Side-chain swaps in a nanobody against a glutaredoxin-like protein

The target is a glutaredoxin-like protein from Saccharomycetales.

Target sequence: MRISQYLLKSVTFYTRPQCGLCGTAKTNLMAAGKTVPFDYKEVNIDEPENKEFYDLYAFDVPVMKFEDGSSEKIVMHRITTEQAIETLNSL

Starting nanobody, numbered sequentially along the chain: QVQLQESGGGLVQAGSSLRLACAATGSGLRIHKMGWYRQAPGKQRGMVAIIFSDGSTYYADSVKGRFTISRDNAKNTVYLQMNSLKPEDTATYYCHAFIDNTGSTVPEVKDYWGQGTQVTVSS

Here is the predicted structure of the unmutated complex.
Amino acid sequence: MRISQYLLKSVTFYTRPQCGLCGTAKTNLMAAGKTVPFDYKEVNIDEPENKEFYDLYAFDVPVMKFEDGSSEKIVMHRITTEQAIETLNSL
Amino acid sequence: QVQLQESGGGLVQAGSSLRLACAATGSGLRIHKMGWYRQAPGKQRGMVAIIFSDGSTYYADSVKGRFTISRDNAKNTVYLQMNSLKPEDTATYYCHAFIDNTGSTVPEVKDYWGQGTQVTVSS
């Protein structure tokens, strides 16, 4: 079975250590996945290989990039489960 | 439609100053942050300076003490004052903005990039 074909939607969660908002946002996002499935990717922007994302997002984490291959939406700082579901469905 | 327009680049000698401007045009803009990034040939684009809606500023280490970012809220314009320019500052300078999506119930942002302005610093 090719799970990536069934999960055409993905969310990349940009985070860093000691991020006060990141835990709650992640919890709410993962709960949304029970309603609208998506492929979850996590990026620690403090890792050296992730410099380009550090340069963009270091002061805005968590940053959540929702994608379906043709569309992209960016939500940052906070998200409720209901907002995550709405964002996934709007792709 | 949102547009970012840079101005103020040029060719100068080392030790000189330049002032870049970036104006965001559009109706009803709620700008979360604006800033300057630069890219020299063969390098990745890197952050130079950013300013948030609350006035907080952040700078790359290589420009601290020499560059100053400021904002004119009435004109939705940010400025980068670049003093004591060095040949290493030679790059294309890009304006970037995160602008909130007004009228949405989802806290979505969109990012916008300018076309870039060349700064060349000769020895």
């Amino acid at each position: 079975m090719r799970i990536s074909q069934y999960l055409l939607k993905s969310v990349t969660f940009y985070t860093r250590p000691q991020c006060g908002l990141c835990g709650t946002a992640k919890t709410n996002l993962m709960a949304a996945g029970k309603t609208v499935p998506f492929d979850y990717k996590e990026v620690n922007i403090d890792e050296p290989e992730n410099k380009e994302f550090y340069d963009l997002y270091a002061f805005d984490v968590p940053v959540m990039k929702f994608e379906d291959g043709s569309s992209e939406k960016i939500v940052m700082h906070r998200i409720t489960t209901e907002q995550a579901i709405e964002t996934l469905n709007s792709l | 439609q949102v547009q970012l327009q840079e101005s103020g680049g040029g060719l100068v000698q080392a030790g000189s100053s330049l002032r870049l401007a970036c104006a965001a045009t559009g109706s009803g803009l709620r700008i979360h942050k604006m800033g300057w990034y630069r890219q020299a040939p063969g390098k990745q684009r890197g952050m130079v300076a950013i300013i948030f809606s609350d006035g907080s500023t952040y700078y790359a280490d290589s420009v601290k003490g020499r560059f100053t970012i400021s904002r004119d809220n009435a004109k939705n314009t940010v400025y980068l004052q670049m003093n004591s320019l060095k040949p290493e500052d030679t790059a294309t300078y890009y304006c970037h903005a995160f602008i909130d999506n007004t009228g949405s119930t989802v806290p979505e942002v969109k990012d916008y990039w300018g076309q870039g302005t060349q700064v060349t610093v000769s020895s």

Every structure and effect on binding reported here comes from computation, not experiment.

Step 1. The nanobody swaps H32->S, Y58->F and V106->E are together expected to reduce affinity. In the starting design, H32 in CDR1 hydrogen-bonds to target D60 and touches target M76, Y58 in CDR2 rests on target F59, and V106 in CDR3 lies against target E86. The variant cannot be placed reliably, so its contacts are unknown, although a glutamate beside target E86 could be repelled. The starting design remains the template, the best design so far and the basis for further swaps.

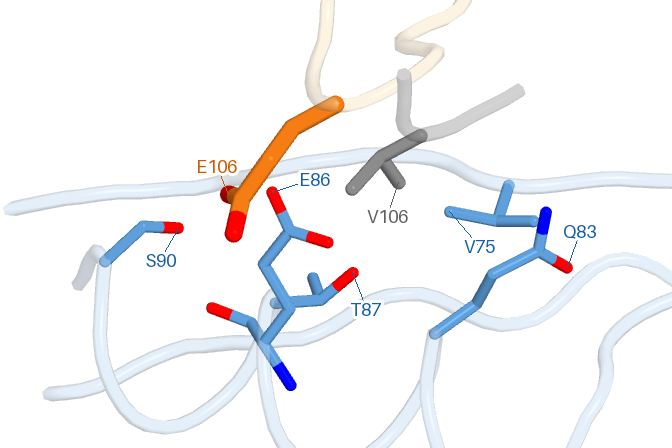
V106->E laid onto the earlier design's pose, with the old side chain gray, the new one orange, and target residues including Q83, E86 and T87 blue. Only one of the repeated predictions is pictured each time, with dashes for its possible hydrogen bonds; the text follows the consensus of the predictions, so the two can differ.

Step 2. Combining K33->R, Y58->K and P107->N is expected to enhance affinity greatly. R33 keeps the salt bridge to target D60 and the hydrogen bond to the target L56 backbone, while K58 still meets target F59. Where P107 leaned on target Q83, N107 pairs backbone to backbone with target M76 and bonds to the target R78 backbone. This anchoring of CDR3 may outweigh the loop's lost contacts with target E86, but no swap is tested alone. The variant becomes the template.

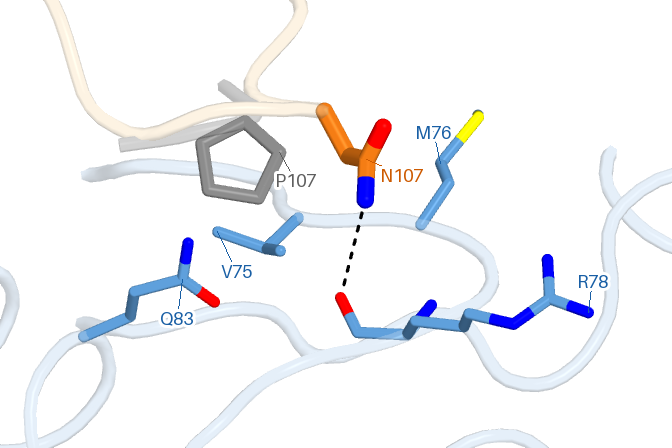
P107->N with target V75, M76, R78 and Q83.

Step 3. With T105->H and V106->L, a large reduction in affinity is expected. H105 stays against target Q83 but trades threonine's hydrogen bond to target T87 for one to E86. V106 only grazed target V75 and Q83, and L106 finds no lasting partner. Binder H32 also loses its packing against target D60. The bulkier pair may fit this stretch of CDR3 poorly, despite new hydrogen bonds from binder N107. Neither swap is kept.

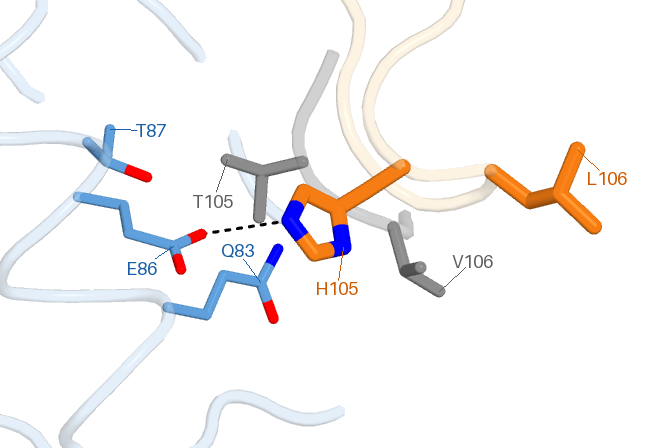
T105->H and V106->L beside target Q83, E86 and T87.

Step 4. F52->L, F98->M and N107->P together are expected to reduce affinity sharply. L52 hardly reaches target F59, which the phenylalanine packed against, whereas M98 preserves contact with target Y57 and M76. P107 retains the backbone bond to target M76 and touches V75, but loses the bond to target R78. Binder H96 also parts from target L56. Several of these losses plausibly contribute, and the template stands.

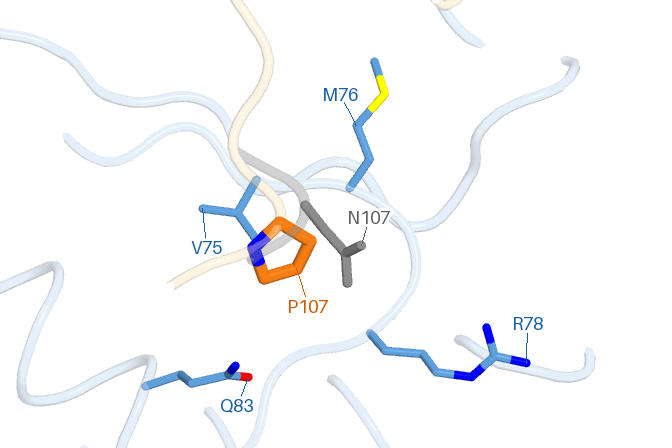
N107->P among target V75, M76, R78 and Q83.

Step 5. The single swap K58->Y, a return to the starting residue, is expected to enhance affinity. Both side chains lie against target F59, but an aromatic ring probably offers it a broader, more rigid surface than lysine does. Binder F52 also gains contact with target D60. This suggests that step 2 succeeded in spite of its lysine. Y58 joins R33 and N107 in the template.

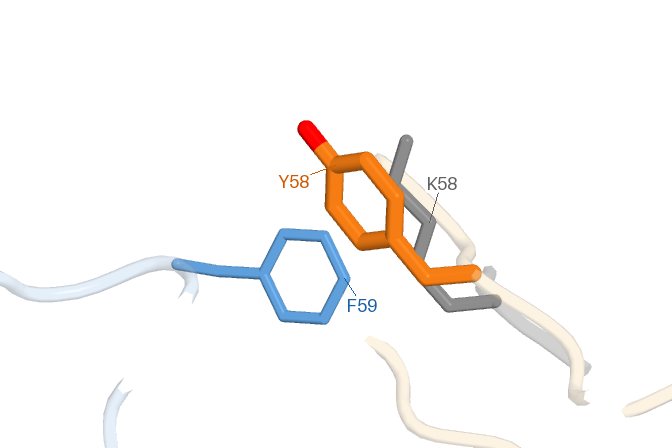
K58->Y next to target F59.

Step 6. When F52->Y, H96->W and N107->V are made together, affinity is expected to fall steeply. In the template, F52 contacts target F59 and D60, H96 sits against target L56, and N107 bonds to the target backbone at M76 and R78. No dependable binding arrangement emerges for the variant. Crowding by the larger rings and loss of the asparagine's polar group are possible causes only. The swaps are discarded.

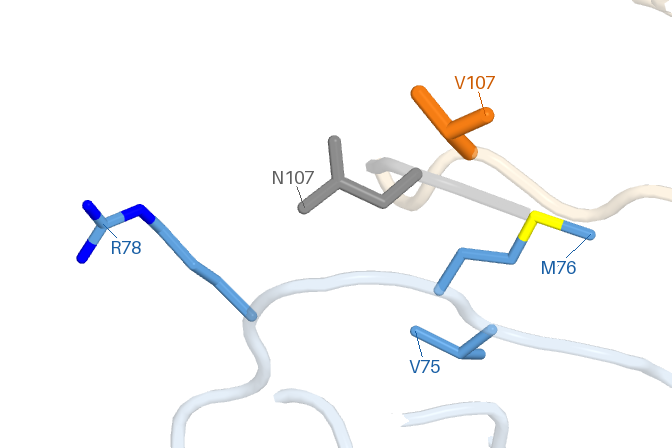
N107->V with target V75, M76 and R78.

Step 7. The pair N107->D and D111->E is expected to enhance affinity. D107 keeps the backbone pairing with target M76, gives up the bond to target R78, and now packs against target M76 and H77 while hydrogen-bonding to H77. A carboxylate is a natural partner for histidine. Binder V106 also settles against target V75 and Q83. E111, like the aspartate before it, sits near the similarly charged target E72. The contacts point toward position 107, though the swaps are not separated, and both enter the template.

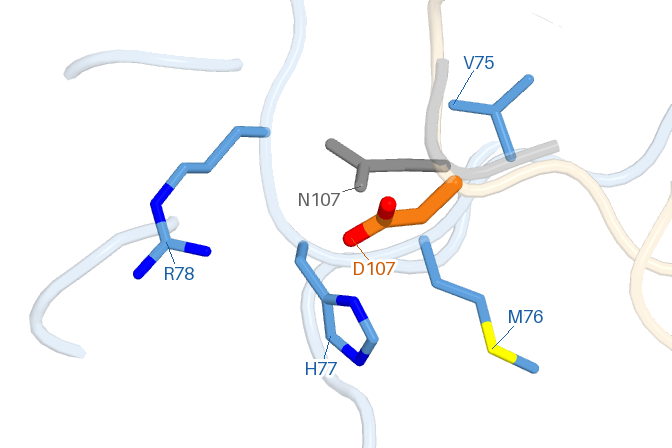
N107->D amid target V75, M76, H77 and R78.

Step 8. Reduced affinity is expected for F98->V. The phenylalanine in CDR3 spans target Y57 and M76, while valine only brushes M76. Binder E111 gains contacts with target Y57 and I74, but binder H32, H96 and D107 each lose some packing. The short, branched side chain seems unable to fill the space the ring occupied, so F98 stays.

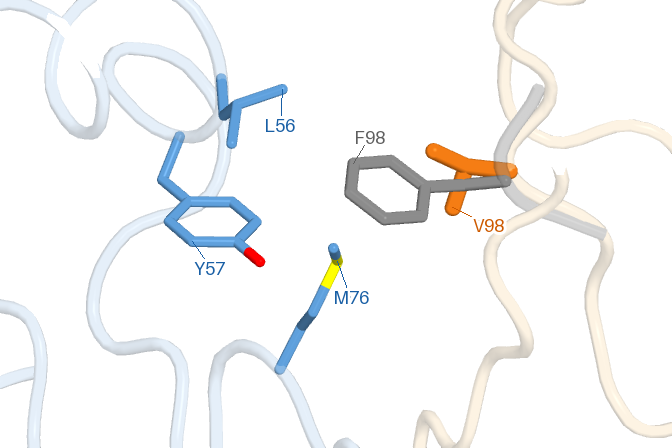
F98->V facing target L56, Y57 and M76.

Step 9. I50->F is expected to leave affinity essentially unchanged. Either CDR2 side chain packs against target F59. Elsewhere, binder R33 loses its salt bridge to target D60 but gains contacts with D55 and L56, while framework Y37 loses some of its hold on that same pair. Gains and losses appear to cancel, and the template retains I50.

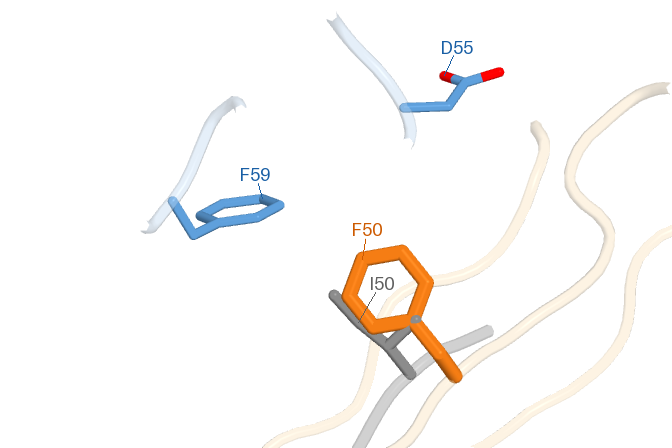
I50->F near target D55 and F59.

Step 10. Together, R33->K, Y58->E and D107->P are expected to reduce affinity. K33 reproduces the arginine's contacts. E58 still touches target F59, though a carboxylate is probably a poorer match for that ring, and binder I50 loses contact with it. P107 maintains the backbone bond to target M76 and meets V75, but no longer engages target H77. Changes at either site could be responsible, and none is carried forward.

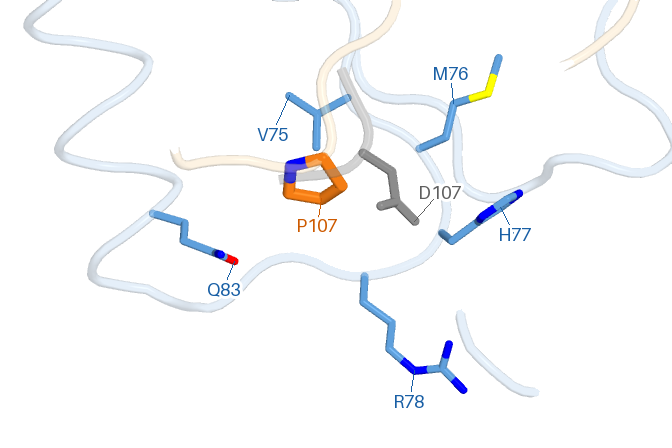
D107->P with target V75, M76, H77, R78 and Q83.

Step 11. F52->W alone is expected to lower affinity. Tryptophan rests on target F59 just as phenylalanine does, and the only contact lost is the packing of binder D107 against target H77. The contacts do not clearly explain the result. F52 remains in the template.

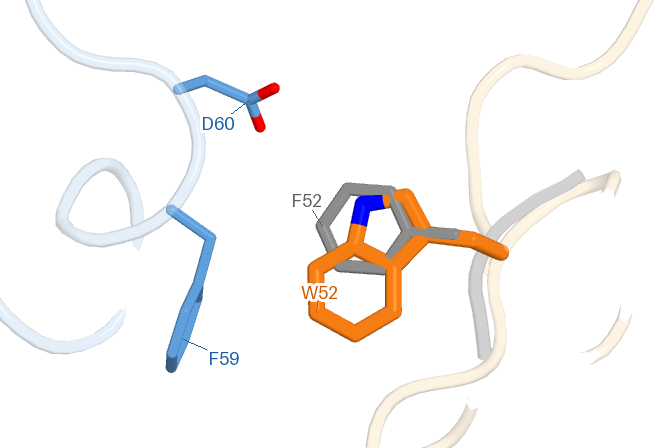
F52->W alongside target F59 and D60.

Step 12. For Y58->R, F98->H and T105->S, the expected reduction in affinity is large. R58 leaves target F59 for Y54 and D55, forming a salt bridge with the latter, while framework Y37 and M47 lose their hydrogen bonds to target D55. H98 keeps target Y57 but not M76, and S105 preserves the backbone bond to target Q83. The new salt bridge apparently cannot repay the lost packing and framework bonds. The template is unchanged.

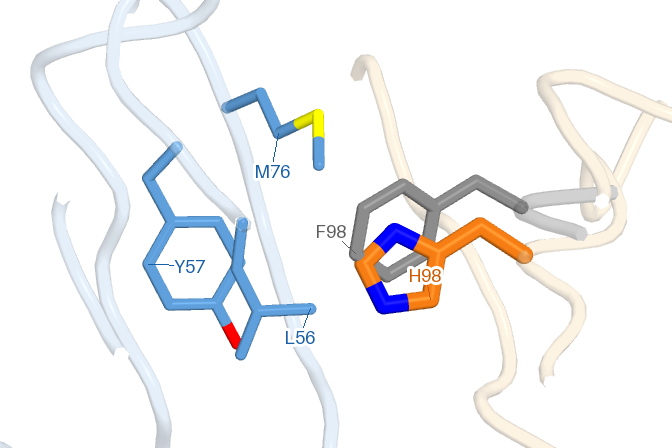
F98->H with target L56, Y57 and M76.

Step 13. After T105->N, expected affinity is about the same. Asparagine keeps the backbone hydrogen bond to target Q83 and adds a bond to target E86, while binder D107 loses its packing on target H77. An extra polar contact may bring little when water can satisfy the same groups. The template keeps T105.

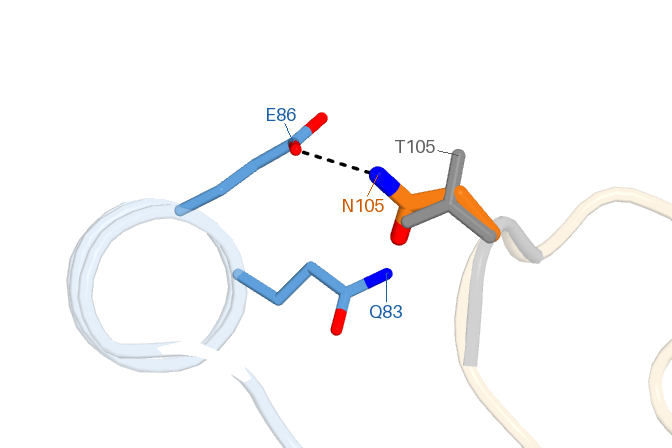
T105->N beside target Q83 and E86.

Step 14. The swap D107->G is expected to reduce affinity. Glycine still pairs with the backbone of target M76, but the packing on target M76 and H77 and the hydrogen bond to H77 disappear. Neighbouring V106 also slips off target V75 and Q83. The aspartate side chain therefore seems to matter, through its own contacts or by keeping the loop less flexible than glycine would. D107 is retained.

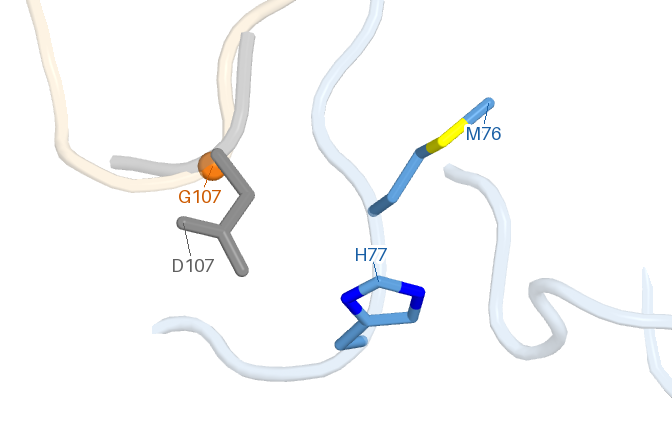
D107->G next to target M76 and H77.

Step 15. With V109->A, affinity is expected to drop severely. In the template, V109 forms a backbone hydrogen bond with target I74 and packs against I74 and M76 on the same target strand. The variant has no trustworthy modelled position. Since alanine could make the same backbone bond, the likely cause is the loss of valine's hydrophobic bulk. The swap is dropped.

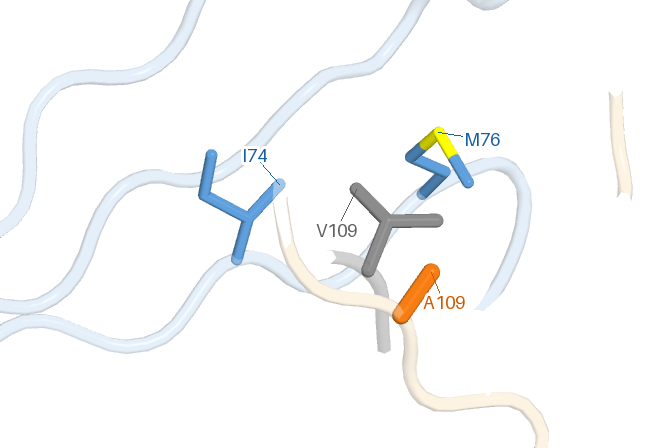
V109->A with target I74 and M76.

Step 16. I50->V, Y58->N and F98->L are jointly expected to reduce affinity. V50 loses steady contact with the target, N58 only skims target F59, and L98 leaves target Y57 and M76 for a marginal contact with D60. Binder E111 gains a hydrogen bond to target Y57 and a salt bridge to target K65, but these seem insufficient to offset the smaller side chains. The template stays as it is.

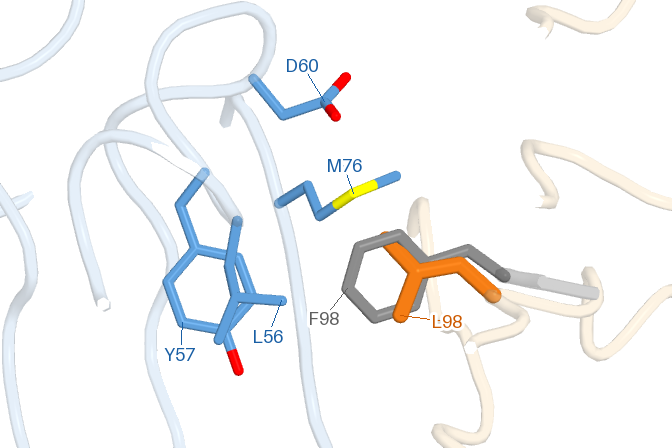
F98->L among target L56, Y57, D60 and M76.

Step 17. H32->M with V106->H is expected to reduce affinity substantially. H32 hydrogen-bonds to and packs against target D60, whereas methionine, with no side-chain donor, makes no stable contact. H106 holds target Q83 but not V75. Binder T105 also loses its bond to target Q83, and D107 its packing on target H77. Either swap may be responsible, and neither is adopted.

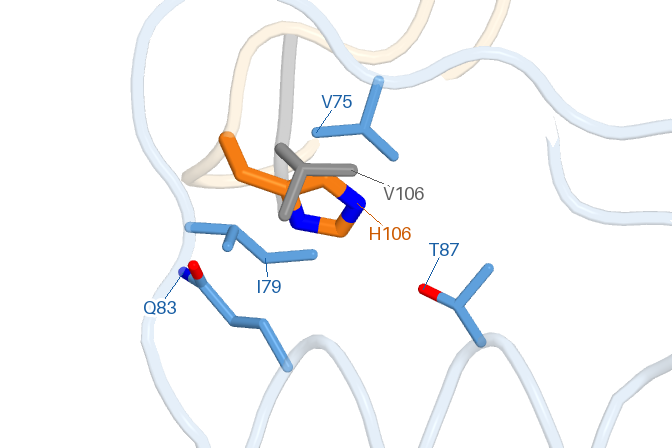
V106->H near target V75, I79, Q83 and T87.

The best design overall is the template from step 7, which differs from the start by K33->R, P107->D and D111->E. Its interface is confidently predicted, and its expected affinity is far higher than that of the starting nanobody.

Final sequence: QVQLQESGGGLVQAGSSLRLACAATGSGLRIHRMGWYRQAPGKQRGMVAIIFSDGSTYYADSVKGRFTISRDNAKNTVYLQMNSLKPEDTATYYCHAFIDNTGSTVDEVKEYWGQGTQVTVSS

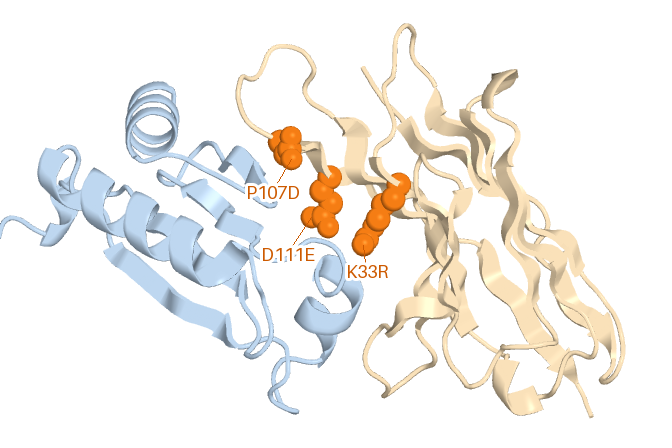
The whole final complex, with the target pale blue, the binder pale orange, and side chains that differ from the start as orange spheres.

The predictions favor a binder that holds two regions of this target. Around target D55 to D60, they favor a hydrophobic cluster on F59, supplied by binder I50, F52 and Y58. Position 50 tolerates phenylalanine, while 52 prefers phenylalanine to tryptophan and 58 prefers tyrosine to lysine. Target D60 is matched by a hydrogen-bonding histidine at binder position 32 and a positive side chain at 33. Framework Y37, M47 and W113, with H96 of CDR3, cover target D55 and L56.

Along target K73 to H77, the predictions favor CDR3 backbone pairing supported by side chains: aspartate at binder position 107 for target H77, valine at 109 for target I74 and M76, and phenylalanine at 98 to bridge target Y57 and M76. Binder E108 supplies a salt bridge to target K73, though it is never varied.

The predictions disfavor trimming binder positions 98, 107 or 109 to small residues. Every combination that replaces V106 with a larger or charged residue also fares worse, although none isolates that position. New polar contacts at the expense of packing on target F59 or M76 are not expected to enhance affinity.